Substitutions in a nanobody directed at an archaeal LpdD-like protein

The target was an archaeal protein containing an LpdD-like chaperone-like domain, and the sequence used may represent only one domain: MWFEGKGRTAVWCSLVKLGDGLVFCIGGGDETHIGAVSVAVPYKQKDNEWSVSTSTITLPYHRDDVLTRIMTEKVAKATGKVVVAVGGVHLEGAARNEIDEVVRNMEKLAERVAAELRTSVATDTVK

The starting binder was a nanobody of 113 residues: EVQLVESGGGVVQPGGSLRLSCVASRISHEIKLAAWYRQTPGNQRDWLATISSDGDTGYADSVKGRFTVSRDNAKNTVYLQMNSLRPEDTALYYCRDMESDYWGQGTLVTVSS

A model of the two together, with the target as the first chain:
Amino acid sequence: MWFEGKGRTAVWCSLVKLGDGLVFCIGGGDETHIGAVSVAVPYKQKDNEWSVSTSTITLPYHRDDVLTRIMTEKVAKATGKVVVAVGGVHLEGAARNEIDEVVRNMEKLAERVAAELRTSVATDTVK
Amino acid sequence: EVQLVESGGGVVQPGGSLRLSCVASRISHEIKLAAWYRQTPGNQRDWLATISSDGDTGYADSVKGRFTVSRDNAKNTVYLQMNSLRPEDTALYYCRDMESDYWGQGTLVTVSS
């Protein structure tokens, strides 16, 4: 389990391995909910770098598709694995800067997770 | 239904120390991502510290260096050690499991001369 951020805009994720694929639950804020599901499918384009194709299902009234897309795309690009992410973040009465901070925190979280999973011991160092 | 239960609050002089504890009301509920908050009347709850089940921690700038969050996984218990307490630390202190969104009822800390 990983977390990023301070205060009410903090975000977290947990990981379950499913065969060669990765499944994340994501949450944070005042309350966690299911607001979106993303799947990122890696493919080679050139230069041995991964590109990703992402599909997202978004539930009404939520912009959590941004969060699930960030996690799946970053991790799939880093690992070459199929990645699913589900969840969302609720902030009661959120200001625009608080929404932006949640997104920034998810970007930082995804970068850290991607870096840890890219290493040879990623599965044994899950927090 | 699961609730978190805070304890260890009380009255202490400035410069003093207190240790708060947080447990789940049901033994079957594992506290996975614990956070401490505090609230003064008329204000929103302020986040103070977070600890993961793996022991990773984060702190608000206002308490870094004075407060330490820790856990004993064998007892399924989370602690907040509060040192060098100041009158502005007077508040109701809450524990939250951020993964499950369970909260406690709070424990009162009063710092007064």
């Amino acid at each position: 389990m990983w977390f990023e951020g301070k205060g009410r805009t903090a975000v977290w994720c947990s990981l379950v391995k499913l065969g060669d694929g990765l499944v994340f639950c994501i949450g944070g804020g005042d309350e966690t909910h299911i607001g979106a599901v993303s799947v990122a499918v890696p493919y080679k384009q050139k230069d041995n770098e991964w590109s990703v194709s992402t599909s997202t299902i978004t539930l009404p009234y939520h912009r959590d598709d941004v969060l699930t897309r960030i996690m799946t795309e970053k991790v799939a690009k880093a690992t070459g694995k199929v990645v699913v992410a589900v969840g969302g973040v609720h902030l009661e009465g959120a200001a625009r800067n608080e929404i932006d901070e949640v997104v920034r925190n998810m970007e930082k979280l995804a970068e850290r997770v991607a870096a840890e999973l890219r290493t040879s011991v990623a599965t044994d160092t899950v927090k | 239904e699961v609730q978190l239960v805070e304890s260890g609050g009380g009255v202490v002089q400035p410069g003093g120390s207190l240790r708060l504890s947080c447990v789940a009301s049901r033994i079957s509920h594992e506290i996975k991502l614990a956070a401490w908050y505090r609230q003064t009347p008329g204000n929103q709850r302020d986040w103070l510290a977070t600890i993961s089940s793996d022991g990773d921690t984060g702190y608000a700038d206002s308490v870094k260096g004075r407060f330490t969050v820790s856990r004993d996984n064998a007892k399924n218990t989370v602690y907040l050690q509060m040192n060098s307490l100041r009158p502005e630390d007077t508040a109701l202190y809450y524990c939250r499991d951020m993964e499950s969104d369970y909260w406690g009822q709070g424990t009162l800390v009063t710092v007064s001369s």

The site centred on the target's N-terminal M1 and the strand residues F3 and W12, a hydrophobic group with K6, G7, D30 and T32 nearby. The nanobody covered the hydrophobic group with L33 of CDR1, T50 and S52 of CDR2, and E99 of CDR3. Its framework W47 lay against target K6 and G7, and its D61 formed a salt bridge with K6. Numbering is sequential along each chain and follows no antibody scheme.

All structures and outcomes here were computed, and no affinity was measured. In each round a script altered the parent sequence, meaning the best design so far, and the variant was compared with that parent.

The first round combined S52A and D56Y in CDR2 with E99Q in CDR3. S52 had rested against target F3, D56 had grazed it, and E99 had lain against target M1 and W12. The variant ranked better and became the parent sequence. A52 and Q99 kept their predecessors' contacts, while Y56 met target F3 and R112 and hydrogen-bonded to E4. Binder D54 also gained a salt bridge with target K127. Removing charges beside a hydrophobic surface and adding a ring plausibly helped, but the three contributions could not be separated.

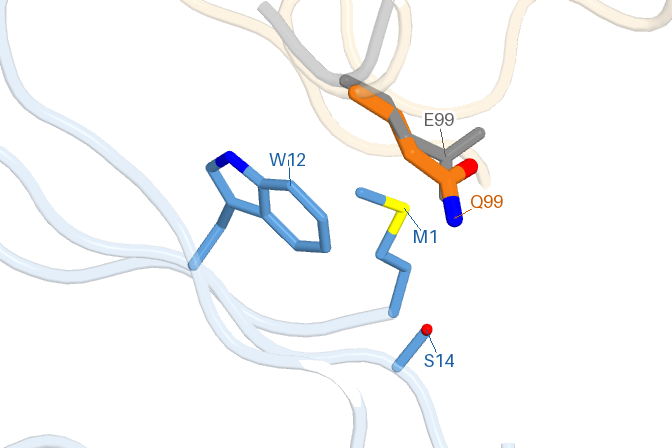
E99Q beside target M1, W12 and S14, with the old side chain gray, the new one orange and target residues blue. Only one of the repeated predictions is pictured each time, with dashes for its possible hydrogen bonds; the discussion ignores those that don't recur across predictions.

The second round made T50L, at a CDR2 threonine in contact with target F3. This variant was predicted to bind far more weakly, and no reliable complex emerged. Leucine is more hydrophobic but also longer, and the space beside the ring may have been too small for it.

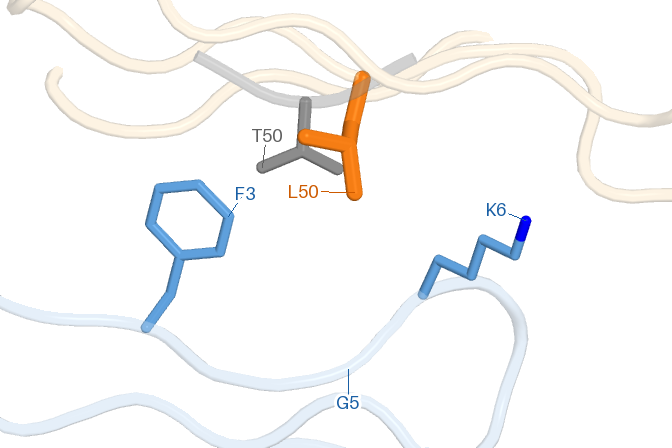
T50L with target F3, G5 and K6.

Q99L came next, replacing the glutamine that lay against target M1 and W12. It ranked far worse, with no dependable placement on the target. Leucine might seem suited to such neighbours, but the position may need an unbranched stem or a polar tip.

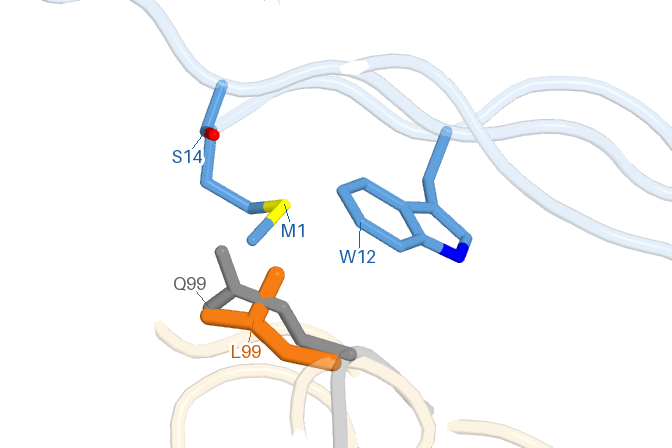
Q99L with target M1, W12 and S14.

The fourth round paired Q99L, at that same contact, with Y59L in CDR2, where the tyrosine had only brushed target K6. Predicted binding was weaker than the parent's. This time a complex was modelled, with both leucines keeping the old contacts, although binder K32 lost touch with target M1. The contacts did not explain why the pair suffered less than Q99L alone.

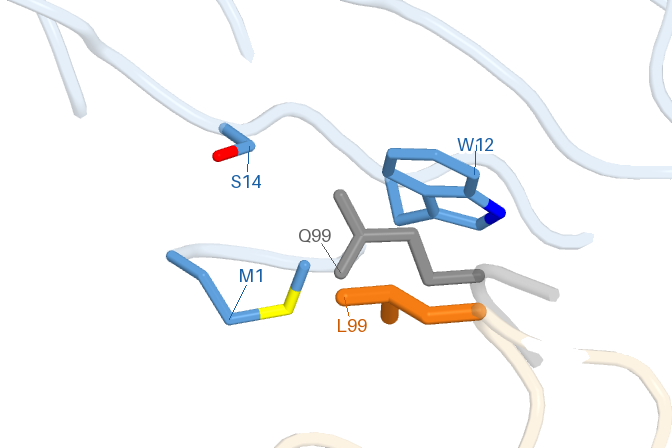
Q99L, from the paired variant, near target M1, W12 and S14.

L33R, D54V and D101N were then introduced together. L33 had touched target M1, F3 and W12, D54 had paired with K127, and D101 in CDR3 had hydrogen-bonded to the backbone of target T32. The variant ranked far worse and could not be placed with confidence. A charged arginine amid hydrophobic residues was the likeliest cause, though it was not tested alone.

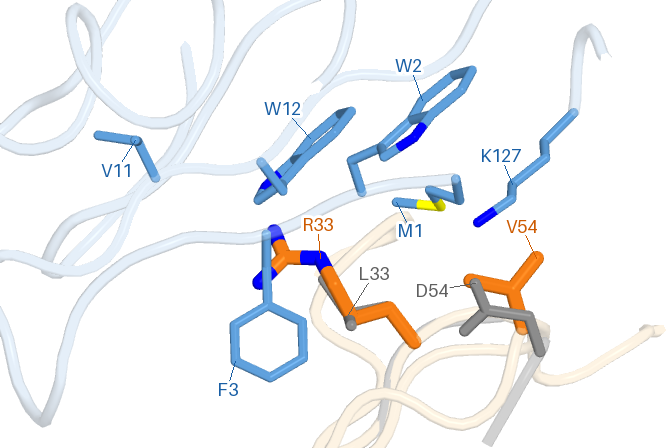
L33R and D54V laid onto the parent's pose, near target M1, F3, W12 and K127.

In the sixth round, L33F put an aromatic ring in place of the leucine that touched target M1, F3 and W12. Much weaker binding was predicted, and the binding mode became uncertain. Since phenylalanine is also hydrophobic, size and shape probably mattered here as well as polarity.

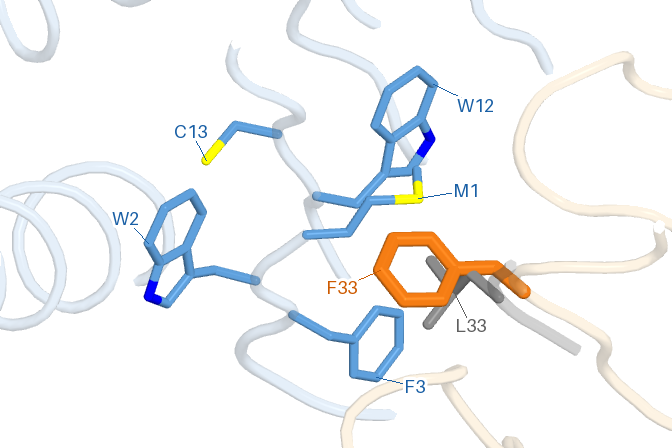
L33F among target M1, W2, F3, W12 and C13.

Q99K exchanged the amide next to target M1 and W12 for a positively charged amine. The result ranked far below the parent and yielded no trustworthy complex. Lysine is unbranched and polar at its tip, so those features were evidently not enough. Its charge or extra length may have been unwelcome beside the target's N-terminus.

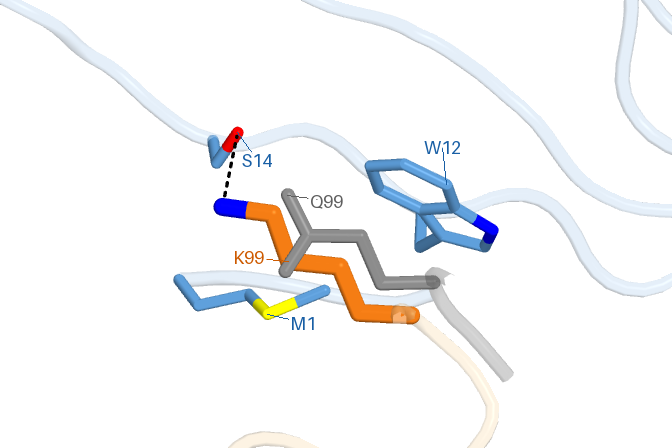
Q99K next to target M1, W12 and S14.

The eighth round joined Y56T to D101E. The tyrosine had contacted target F3, R112 and E4, and the aspartate had bonded to the T32 backbone. The pair was predicted to bind much more weakly. T56 reached only F3, and E101 found no lasting partner. Binder D54 also lost its salt bridge to target K127, and binder R96 its hydrogen bond to the target D30 backbone. The interface seemed to loosen on both sides, though neither substitution could be singled out.

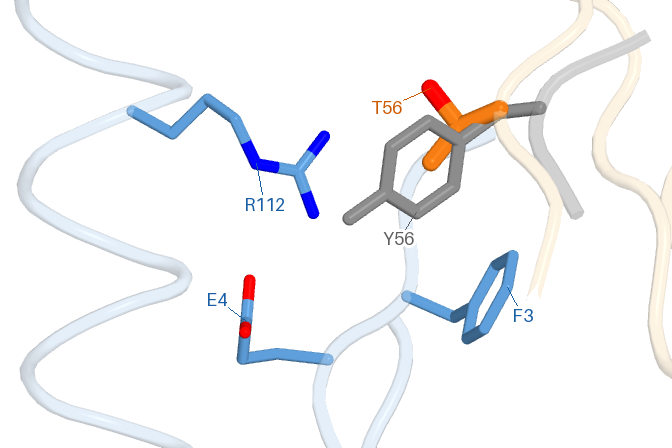
Y56T with target F3, E4 and R112.

D101S on its own shortened the residue that bonded to the backbone of target T32. The ranking was essentially unchanged, and the parent sequence was retained. Serine made no persistent contact with the target, which suggested that the aspartate's hydrogen bond brought little net benefit.

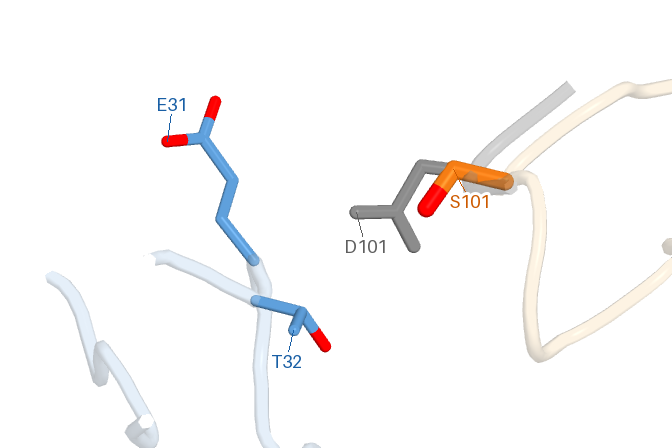
D101S beside target E31 and T32.

The tenth round comprised Y56I, R96L and Q99Y. Y56 had contacted target F3, E4 and R112, R96 in CDR3 had bonded to the backbone of G29 and D30, and Q99 had adjoined M1 and W12. The variant ranked far worse, without a credible docked structure. Leucine cannot supply arginine's side-chain hydrogen bonds, and tyrosine may have crowded position 99, but the cause remained unresolved.

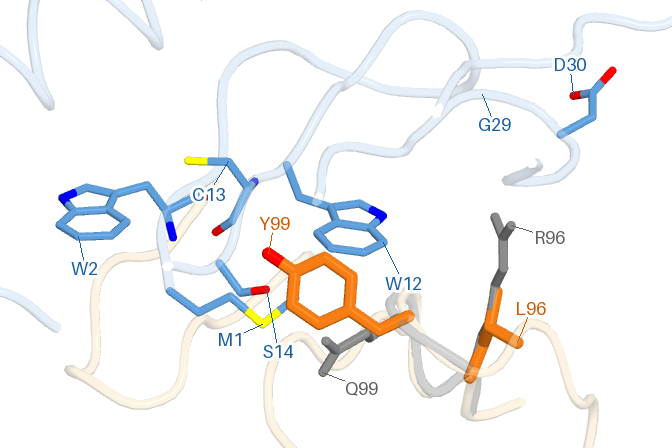
Q99Y and R96L laid onto the parent's pose, near target M1, W12, G29 and D30.

T57F was next combined with Q99I. T57 in CDR2 had made only glancing contact with target F3, while Q99 lay against M1 and W12. Predicted binding fell steeply, and the nanobody had no well-defined position. Isoleucine may have shared leucine's difficulty at 99, although the new ring at 57 could also have interfered.

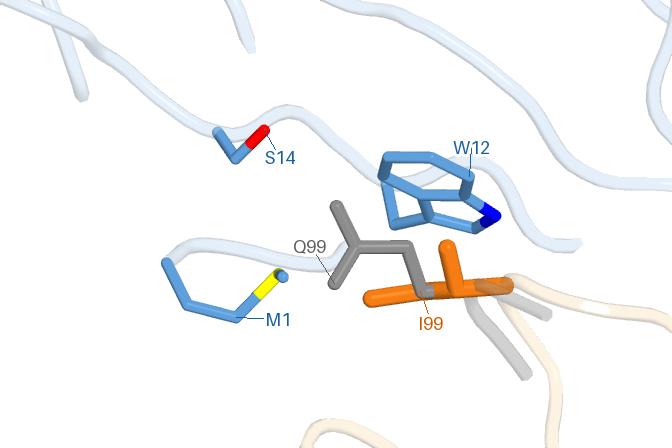
Q99I near target M1, W12 and S14.

The twelfth round placed serines in CDR2 through D54S, Y56S and T57S. D54 had paired with target K127, Y56 had engaged F3, E4 and R112, and T57 had skimmed F3. The variant ranked about level with the parent, which was kept. S54 had no regular partner, and S56 and S57 only brushed F3. However, binder M98 gained a backbone hydrogen bond to target T32, and binder D101 settled against that residue. These CDR3 gains may have offset the losses, so neither the tyrosine nor the salt bridge appeared indispensable.

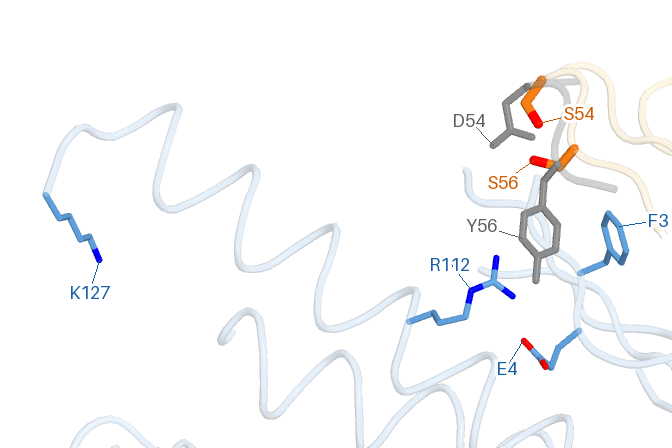
Y56S and D54S with target F3, E4, R112 and K127.

Y56F and Q99H followed, altering the tyrosine that met target F3, E4 and R112 and the glutamine beside M1 and W12. Together they ranked worse. H99 preserved the glutamine's contacts, but F56 retained only F3. Without a hydroxyl it could not make the side-chain bond to E4, a possible cost that could not be separated from the histidine's effect.

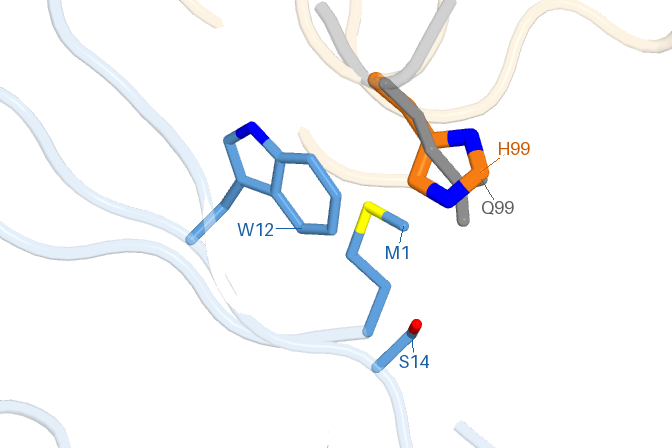
Q99H against target M1, W12 and S14.

In the fourteenth round, L33Y replaced the leucine lying among target M1, F3 and W12. The variant was predicted to bind far more weakly, and no convincing complex was found. As with phenylalanine, the ring was probably too bulky for this space.

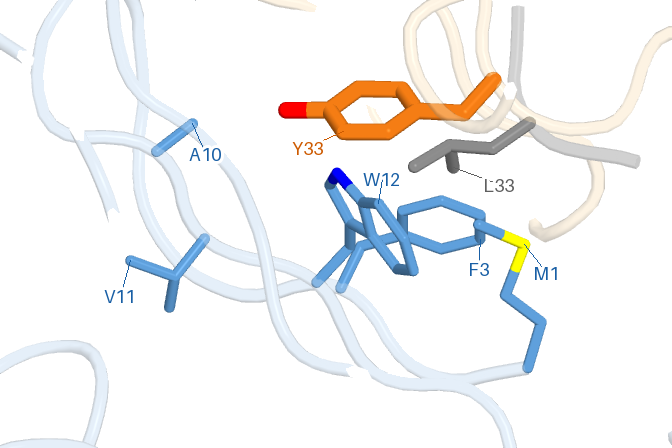
L33Y among target M1, F3, A10, V11 and W12.

L33F was then paired with A52S, which restored the starting serine. Both parent residues had touched target F3, and L33 also M1 and W12. This combination ranked far worse and gave no reliable binding mode. L33F alone had done the same, so little could be learned about the serine.

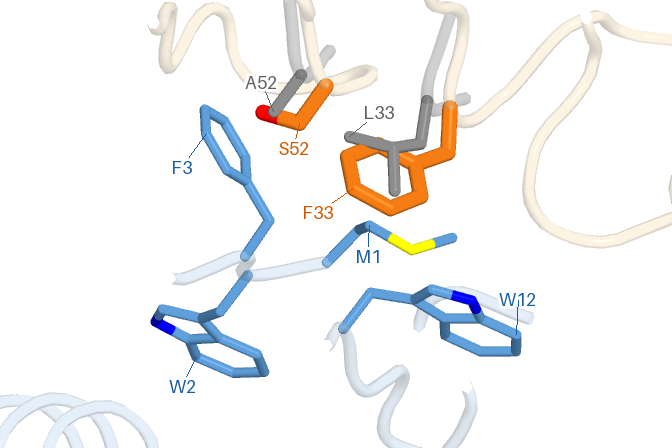
L33F and A52S near target M1, W2, F3 and W12.

The sixteenth round made only Y56L, removing the ring that met target F3 and R112 and the hydroxyl suited to bonding with E4. Weaker binding was predicted. Leucine kept the F3 contact alone. With the rest of the loop unchanged, tyrosine's reach and polar tip appeared to add something that a simple hydrophobic side chain did not.

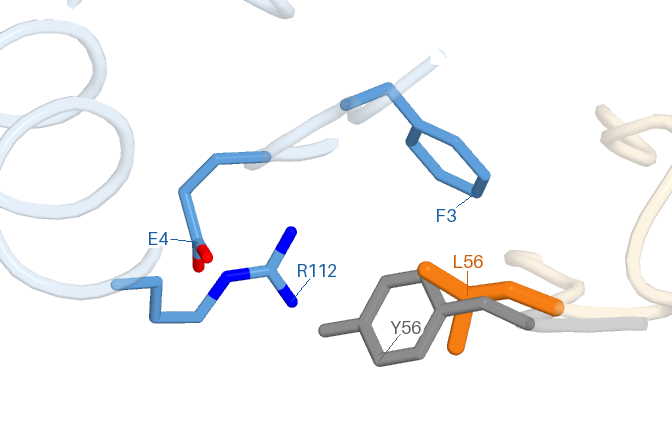
Y56L with target F3, E4 and R112.

T57S and G58E next changed adjacent CDR2 residues, both at the fringe of target F3. The variant was predicted to bind more tightly and became the parent sequence. S57 remained marginal, but E58 lay against F3, and binder Y56 gained a hydrogen bond to target R112. Glutamate offered a carbon stem where glycine had no side chain, and its charge may have suited nearby target K6, although the serine could also have contributed.

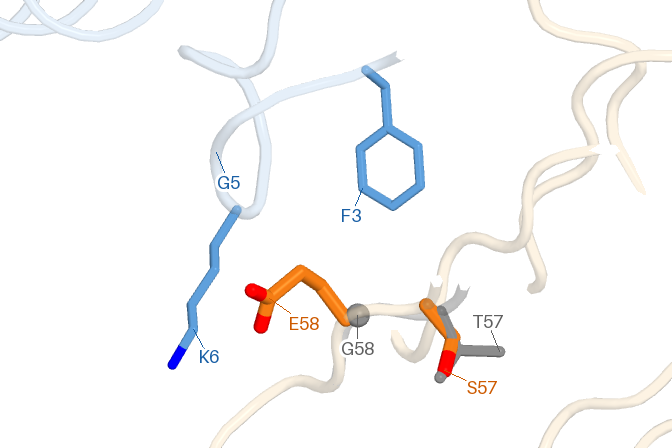
G58E and T57S beside target F3, G5 and K6.

The eighteenth round introduced A52W and R96Y into this new parent. A52 had rested against target F3, and R96 had bonded to the target D30 backbone. The variant ranked far worse, and its position on the target was uncertain. Tryptophan may have overfilled the alanine's space, or tyrosine may have failed to replace the arginine's bond.

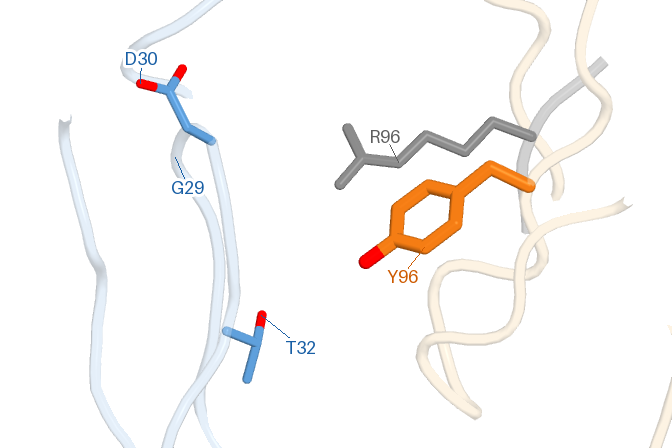
R96Y near target G29, D30 and T32.

D101G removed the side chain from an aspartate that by now only skimmed target E31 and T32. The variant ranked better and was carried forward. Glycine made no sustained target contact, and binder Y56 lost its hydrogen bond to target R112, so the contacts did not explain the gain. Relief of repulsion near the target's acidic loop was possible, but serine had also removed the charge without benefit in the earlier parent. Added backbone freedom was another possibility.

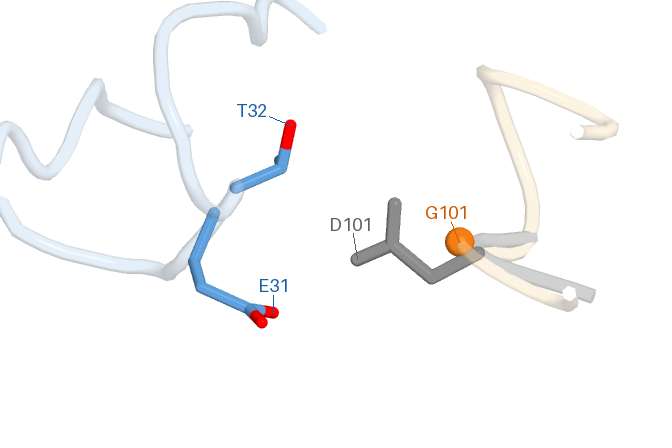
D101G beside target E31 and T32.

That variant was the best overall, carrying S52A, D56Y, T57S, G58E, E99Q and D101G. It ranked far better than the starting nanobody, although its predicted interface was only moderately confident. Its sequence was: EVQLVESGGGVVQPGGSLRLSCVASRISHEIKLAAWYRQTPGNQRDWLATIASDGYSEYADSVKGRFTVSRDNAKNTVYLQMNSLRPEDTALYYCRDMQSGYWGQGTLVTVSS

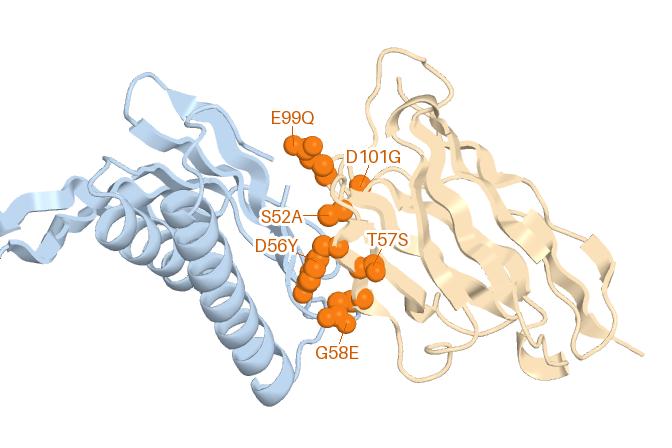
The final complex, with the target pale blue, the binder pale orange and side chains that differ from the start as orange spheres.

The predictions favored a close fit around target M1, F3 and W12, carried by binder L33, T50, A52 and Q99, with K32 also touching M1. They preferred leucine to aromatic rings at 33, threonine to leucine at 50, and glutamine to leucine or lysine at 99. Alanine served at 52, although it was never isolated as a cause of improvement.

At the rim, the predictions favored tyrosine at 56 against target F3 and R112, though a serine-rich loop did about as well. They also favored glutamate at 58, introduced with S57 and finally touching target F3 and K6, and glycine at 101. Binder W47 and D61 continued to engage target K6, D54 paired with K127, and R96 bonded to the D30 backbone, but none was tested alone. The main things to avoid, on these predictions, were added bulk or positive charge against the central hydrophobic group, where even greater hydrophobicity did not make up for an apparently poor fit.